The target is a DUF2203 domain-containing protein from a Chloroflexota bacterium.

Target sequence: METDPTYTTDEARRLLPQVRGTLLQLAIERRRADDAHAALHRRLRTADDGAAPNQAPDTDELEATTSELRARVRDLLDHLESLGVVVRDLDAGLVDIPTIRDGELAWLCWRLSDPELAWWHTTSEGFSSRRPL

Starting nanobody, numbered sequentially along the chain: ELQLVESGGGLVQAGGSLTVSCAASGFTFDFYHMGWSRQAPGKERELVAAIKVVDSAKYADTVKGRFTISRDNAKNTLYLQMNSLKPEDTAMYYCAAWRYTRRYGRLTAKYYWGQGTQVTVSG

Predicted starting complex, target first:
């Protein structure tokens, strides 16, 4: 008995709600991390200008928040990897889910804007060459 | 730390039934594939049942139709229901959990094992 990291089309369709939810949460946490980092960067510029005496506590809090949010992003990416799911384009929410087609490894191709899991491609192809199931 | 603790093993007569359990802790249970392996004296360990994160189950031919694997994510517990037991099912039964990691462009499974629970089927 084998524990290959591949899914049939039906199995991948059952996995899809978890993949979708993880990608949506990734988008939220990435935006929060980017916002916290941008706030930290602005605070550091203000500190260099010789600003008010209470600036250090704000900087420490922003650094901690940024670090925590980045850890959440890494955990979400690790979750997808642990399922065998490959993220091809994080902004588009594009993933490949490993499958076997005609005895060979292939990719079930899906992105957030796809209404359902309906596409595949070979290991040498990509999104632009995806074929209908 | 990831821990898997099996229980429910024991002595059972041939044709009987037994359920073994695996309590999991130290990790997010829902994110792991889970399974049961067994090892009889003088034999190699064999994976007899596996359940994916999507609750899709696979069985070795020697147990198909007799064994049922299931998981309860709310209790962080994996089960193996064993029916129509035979003396050749006598073995130490081990809980397994695994996830994939990418190394050198390839997915490889990383396994974690419990300590095992003994199942003895008398003829």
């Amino acid at each position: 008995m084998e524990t290959d990291p591949t899914y049939t089309t039906d199995e991948a369709r059952r996995l899809l709600p978890q993949v979708r939810g993880t990608l949506l949460q990734l988008a939220i946490e990435r935006r929060r991390a980017d916002d916290a980092h941008a706030a930290l960067h602005r605070r550091l510029r203000t500190a260099d200008d010789g600003a008010a005496p209470n600036q250090a506590p704000d900087t420490d809090e922003l650094e901690a928040t940024t670090s925590e949010l980045r850890a959440r992003v890494r955990d979400l990416l690790d979750h997808l990897e642990s399922l065998g799911v490959v993220v091809r384009d994080l902004d588009a929410g594009l993933v490949d889910i490993p499958t076997i087609r005609d005895g060979e490894l292939a990719w079930l191709c899906w992105r957030l804007s796809d209404p359902e899991l309906a596409w595949w491609h070979t290991t040498s192809e990509g999104f632009s060459s995806r074929r209908p199931l | 730390e990831l821990q898997l603790v099996e229980s429910g093993g024991g002595l059972v007569q041939a044709g009987g039934s037994l359920t073994v359990s695996c309590a999991a802790s130290g990790f997010t249970f829902d994110f792991y594939h889970m399974g049961w392996s067994r090892q009889a004296p003088g034999k190699e360990r064999e994976l007899v049942a596996a359940i994916k994160v999507v609750d899709s189950a696979k069985y070795a031919d020697t147990v198909k139709g007799r064994f049922t694997i299931s998981r309860d994510n709310a209790k962080n517990t994996l089960y193996l229901q064993m029916n129509s037991l035979k003396p050749e099912d006598t073995a130490m039964y081990y809980c397994a959990a695994w996830r994939y990691t990418r190394r050198y462009g390839r997915l490889t499974a990383k396994y974690y094992w419990g300590q095992g629970t003994q199942v003895t089927v008398s003829g």

All the structures and binding effects we discuss are computed, and none has been tested experimentally.

## Candidate 1: Arg102Tyr

When introduced into this binder, Arg102Tyr is predicted to improve binding. The arginine, in CDR3, lies against the target's Glu81 and hydrogen-bonds to it through its own backbone. Tyrosine keeps these contacts, reaches the target's Val86 and Trp107, and hydrogen-bonds to its Arg88, so an aromatic ring seems to suit this partly hydrophobic patch.

Elsewhere, binder His33, Leu47 and Ser56 pick up contacts with target Tyr7, Thr3 and Arg14, respectively. This candidate becomes the current lead.

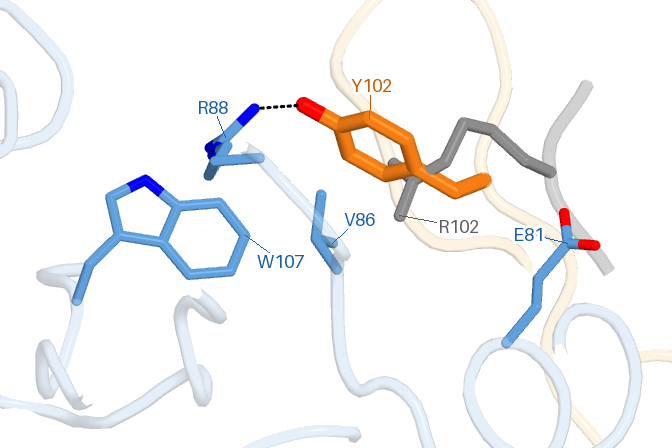
Arg102Tyr beside target Glu81, Val86, Arg88 and Trp107, with the old side chain gray, the new one orange and target residues blue. These views use one predicted model apiece and draw its polar contacts as dashes; the text goes by what most predictions agree on, which may be fewer bonds.

## Candidate 2: Arg99Lys

We would expect the Arg99Lys variant to bind more weakly than the current lead. In CDR3, Arg99 rests on the target's Ser82 and forms a salt bridge with its Asp78. Lysine keeps the former contact but loses the bridge, perhaps because it is shorter. Binder Val54 also loses its backbone hydrogen bond to target Arg14. The lead stands.

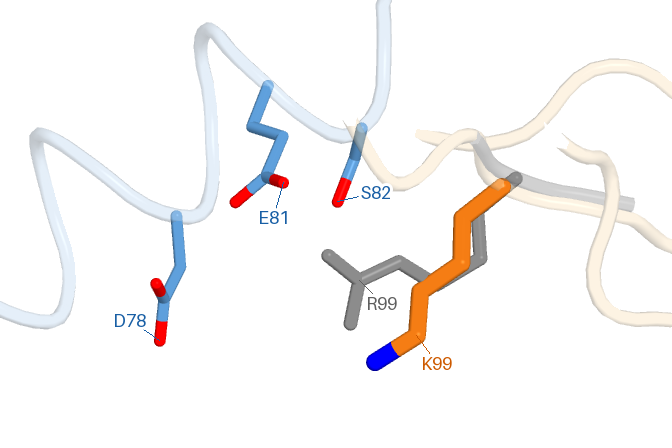
Arg99Lys with target Asp78, Glu81 and Ser82.

## Candidate 3: Phe31Trp

With Phe31Trp included, the binder is predicted to underperform the current lead. Either ring at this CDR1 position sits against target His79, but binder Leu47 loses touch with target Thr3, and binder Tyr102 no longer hydrogen-bonds to target Arg88. The bulkier ring may shift how the nanobody sits. We keep phenylalanine.

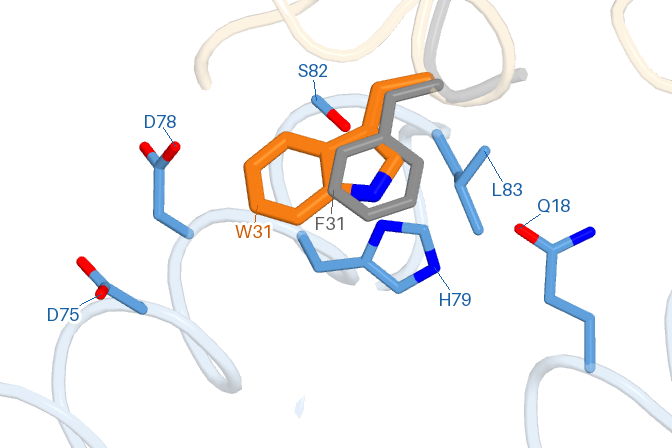
Phe31Trp among target Gln18, His79, Ser82 and Leu83.

## Candidate 4: Val54Glu

Adding Val54Glu should, by prediction, make binding far weaker. This CDR2 valine nestles against the target's helical Glu11, Arg14 and Leu15, with a backbone hydrogen bond to that arginine. The variant cannot be placed reliably on the target. Plausibly, a negative charge is unwelcome next to a leucine and another glutamate. Valine stays.

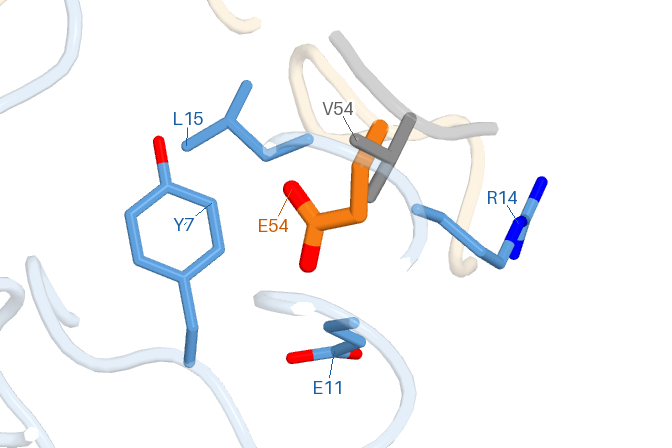
Val54Glu laid onto the lead's pose, near target Tyr7, Glu11, Arg14 and Leu15.

## Candidate 5: Tyr59Leu

As for Tyr59Leu, predicted binding is essentially unaffected. Either side chain at this CDR2 position only grazes target Met1, which may explain the tolerance. Binder Leu47, Ser56 and Lys58 lose contacts with target Thr3, Arg14 and Asp4, respectively, at no apparent cost. We do not carry the mutation forward.

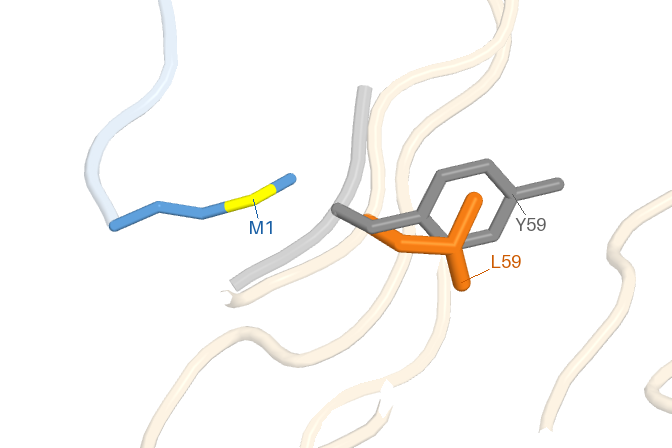
Tyr59Leu beside target Met1.

## Candidate 6: Phe31Asn and Tyr100Thr

For Phe31Asn with Tyr100Thr, the model reports severely impaired binding. In the current lead, Phe31 leans on target His79. Tyr100, in CDR3, contacts the target's Pro5, Ser82 and Gly84 and hydrogen-bonds to the target backbone at Asp4 and Ser82. With small polar residues replacing both rings, no convincing complex emerges. Lost packing is a likely cause, though we cannot apportion the blame, and we keep neither mutation.

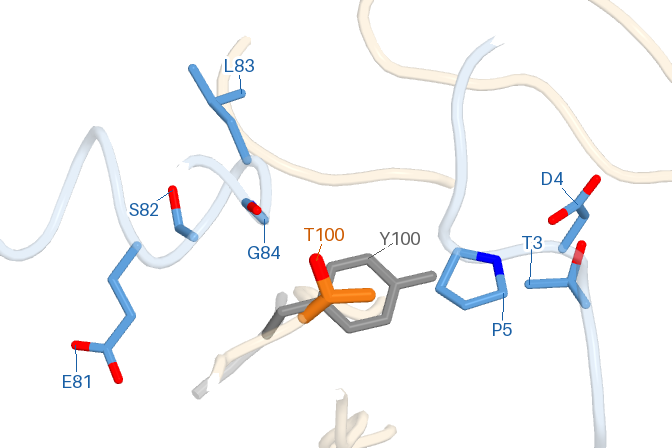
Tyr100Thr with target Asp4, Pro5, Ser82 and Gly84.

## Candidate 7: Tyr100Pro and Tyr102His

Introduced together, Tyr100Pro and Tyr102His are predicted to impair binding greatly. Proline lacks the hydroxyl that reaches target Asp4, and histidine offers less hydrophobic surface to target Val86 and Trp107. Either could matter, but the bound arrangement is too uncertain for us to read new contacts. The current lead is unchanged.

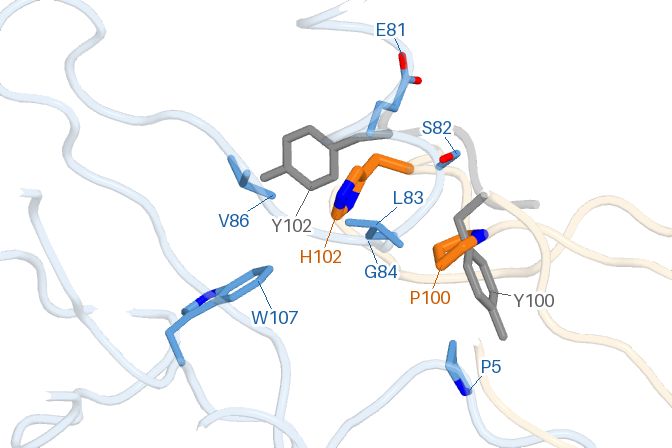
Tyr100Pro and Tyr102His among target Pro5, Glu81, Ser82, Val86 and Trp107.

## Candidate 8: Leu107Met

We would expect the Leu107Met variant to bind far more weakly than the current lead. This CDR3 leucine fits against the target's Pro5, Gly84 and Pro98, whereas methionine leaves the binder without a well-defined placement. Both are hydrophobic, so leucine's compact, branched shape may be what counts. We retain it.

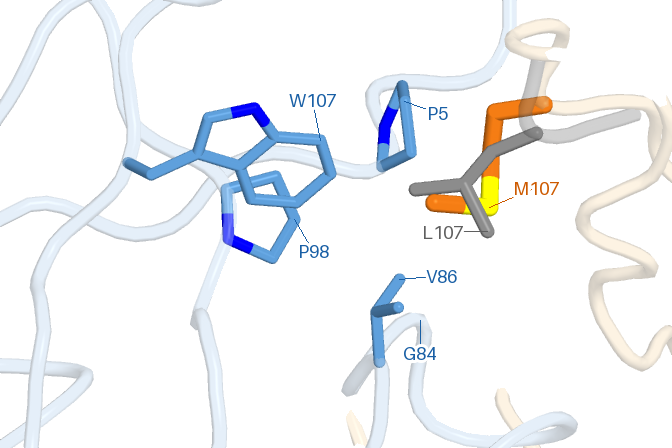
Leu107Met with target Pro5, Gly84, Val86, Pro98 and Trp107.

## Candidate 9: Lys52Arg and Arg99Leu

As long as it carries Lys52Arg and Arg99Leu, the binder is predicted to fall far behind the current lead. Lys52, in CDR2, forms a salt bridge with target Glu11, touches target Tyr7 and hydrogen-bonds to the backbone of target Thr6. Arginine may be too bulky there, while leucine at binder position 99 cannot pair with target Asp78. We have no trustworthy complex to check either idea against, and we drop both mutations.

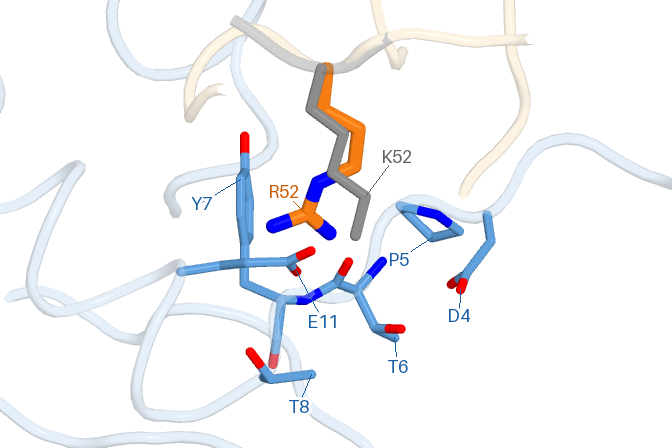
Lys52Arg laid onto the lead's pose, near target Thr6, Tyr7 and Glu11.

## Candidate 10: Phe31His and Thr101Val

Adding Phe31His and Thr101Val is expected to make binding much weaker. Phe31 presses on target His79, while Thr101 in CDR3 merely brushes target Glu81. The variant finds no dependable fit. A more polar ring might pack poorly, or losing threonine's hydroxyl might alter the loop, but this pair cannot tell us which. The lead stays.

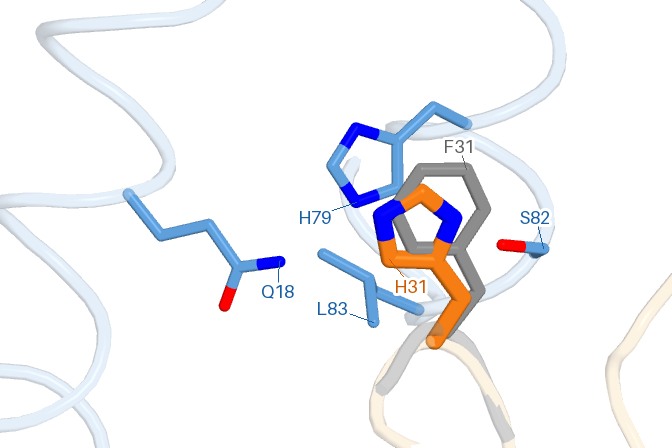
Phe31His laid onto the lead's pose, near target Gln18, His79, Ser82 and Leu83.

## Candidate 11: Trp98Ile and Arg99Lys

With Trp98Ile and Arg99Lys, predicted binding improves greatly. In CDR3, isoleucine touches target Thr3 as tryptophan does, and lysine lies against target Glu81 and Ser82 without the salt bridge to Asp78. Over in CDR1, Thr28 now packs against and hydrogen-bonds to target His79, and the backbone of Asp30 bonds to target Gln18. Meanwhile, binder Val54, Lys58 and Tyr102 lose polar contacts with target Arg14, Asp4 and Glu81, respectively.

Since Arg99Lys alone is unfavorable in the same background, Trp98Ile appears responsible, at least alongside lysine. Perhaps the smaller residue lets CDR1 settle closer. Both mutations enter the current lead.

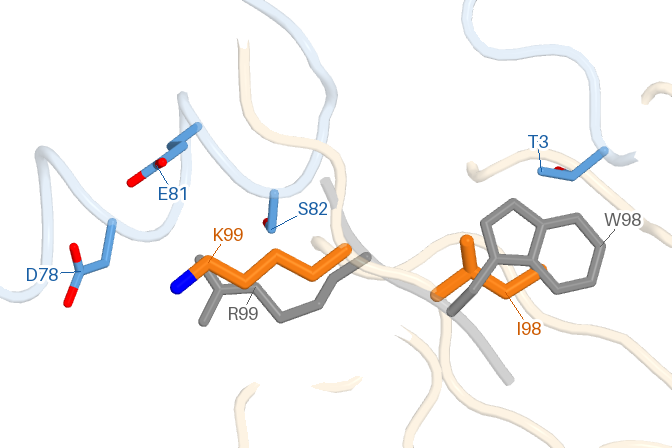
Trp98Ile and Arg99Lys with target Thr3, Asp78, Glu81 and Ser82.

## Candidate 12: Ala109Gln

For Ala109Gln, the model reports impaired binding. Alanine and glutamine alike only skim target Thr3, so the local contacts at this CDR3 position do not explain the result. Binder Tyr100 does lose its hydrogen bond to the backbone of target Asp4, suggesting that the longer side chain disturbs the loop. Alanine remains.

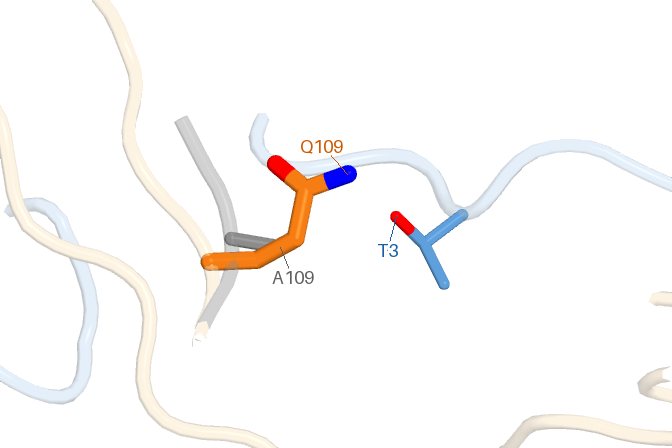
Ala109Gln beside target Thr3.

## Candidate 13: Tyr100Pro

Introduced alone into the current lead, Tyr100Pro is predicted to improve binding. Here tyrosine lies along target Thr3, Asp4 and Pro5 and hydrogen-bonds to target Thr3, Asp4 and Ser82. Proline gives up those bonds and tucks against target Pro5, Ser82, Leu83 and Gly84. Binder Lys58 regains its salt bridge to target Asp4, and binder Tyr102 trades target Val86 for Leu105.

Close packing and a stiffer loop may outweigh the lost bonds. Candidate 7 has this same proline, so its result presumably reflects Tyr102His or the different binder residues at 98 and 99. Proline joins the current lead.

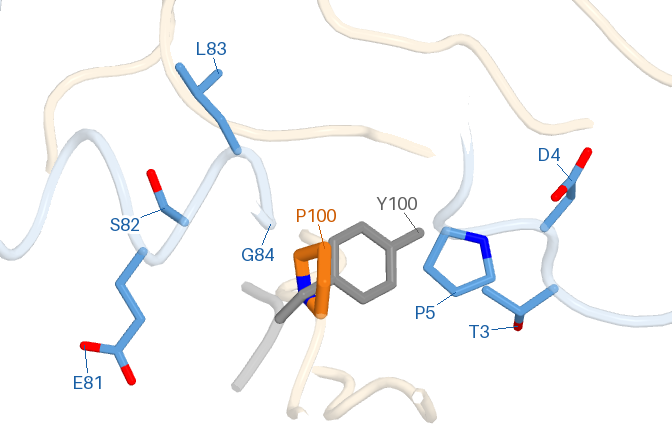
Tyr100Pro among target Thr3, Asp4, Pro5, Ser82, Leu83 and Gly84.

## Candidate 14: Tyr102Phe and Leu107Tyr

We would expect the variant with Tyr102Phe and Leu107Tyr to bind more weakly than the current lead. Phenylalanine preserves the contacts with target Leu105 and Trp107. The new tyrosine keeps leucine's contact with target Pro5 but loses target Pro98 and Leu105. Binder Lys99 gains a salt bridge to target Asp78, while binder Phe31 loses a backbone hydrogen bond to target Ser82. Poorer packing at binder position 107 is plausible, but neither mutation is isolated, and neither is kept.

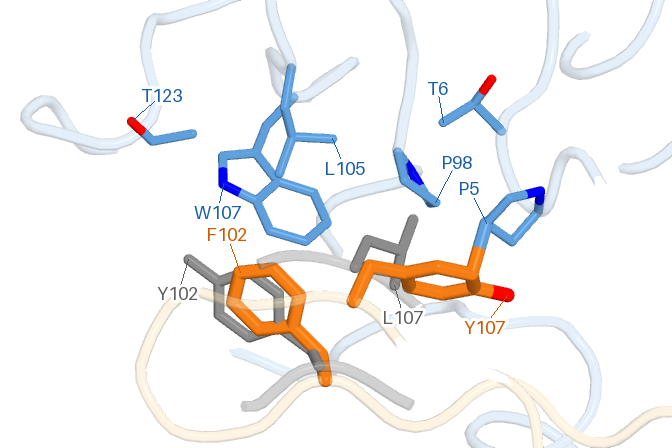
Tyr102Phe and Leu107Tyr with target Pro5, Pro98, Leu105 and Trp107.

## Candidate 15: Val54Gln

With Val54Gln included, the binder is predicted to trail the current lead by a wide margin. Valine sits against target Glu11, Arg14 and Leu15, and glutamine, like glutamate, yields no credible bound structure. Because glutamine is neutral, charge cannot explain both results, and the site more likely wants a small, nonpolar residue. We keep valine.

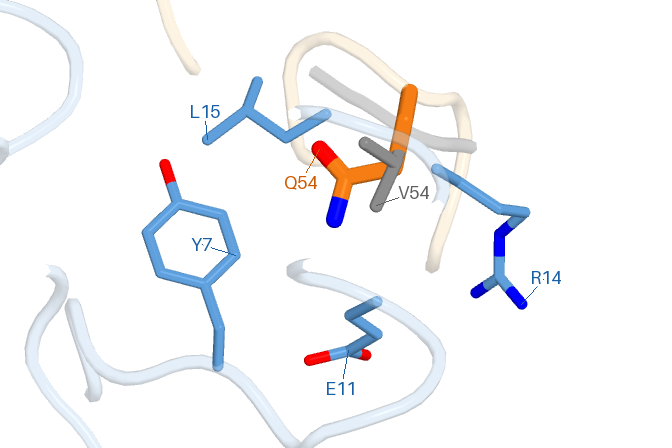
Val54Gln with target Tyr7, Glu11, Arg14 and Leu15.

## What the predictions favor

The best design overall is candidate 13, carrying Trp98Ile, Arg99Lys, Tyr100Pro and Arg102Tyr. Its interface is confidently modeled, and it is predicted to bind far better than the starting nanobody.

Its sequence: ELQLVESGGGLVQAGGSLTVSCAASGFTFDFYHMGWSRQAPGKERELVAAIKVVDSAKYADTVKGRFTISRDNAKNTLYLQMNSLKPEDTAMYYCAAIKPTYRYGRLTAKYYWGQGTQVTVSG

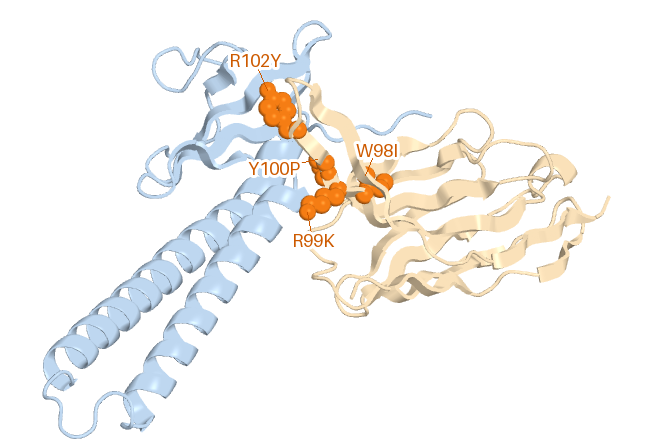
The whole final complex, with the target pale blue, the binder pale orange and side chains that differ from the start as orange spheres.

So what does this target want? In CDR3, the predictions favor well-fitted hydrophobic shapes: Pro100 against target residues 82 to 84, Tyr102 against target Leu105 and Trp107, and Leu107 against target Pro5 and Pro98. They also favor isoleucine over tryptophan at binder position 98, seemingly for indirect reasons, with Lys99 succeeding only in its company.

In the other loops, they favor keeping Phe31 against target His79, a small hydrophobic Val54 against the helix bearing target Leu15, and Lys52 paired with target Glu11, although that lysine is never varied alone. They argue against tryptophan at binder position 31 and glutamine at 109, and more strongly against methionine at 107 or a longer polar side chain at 54.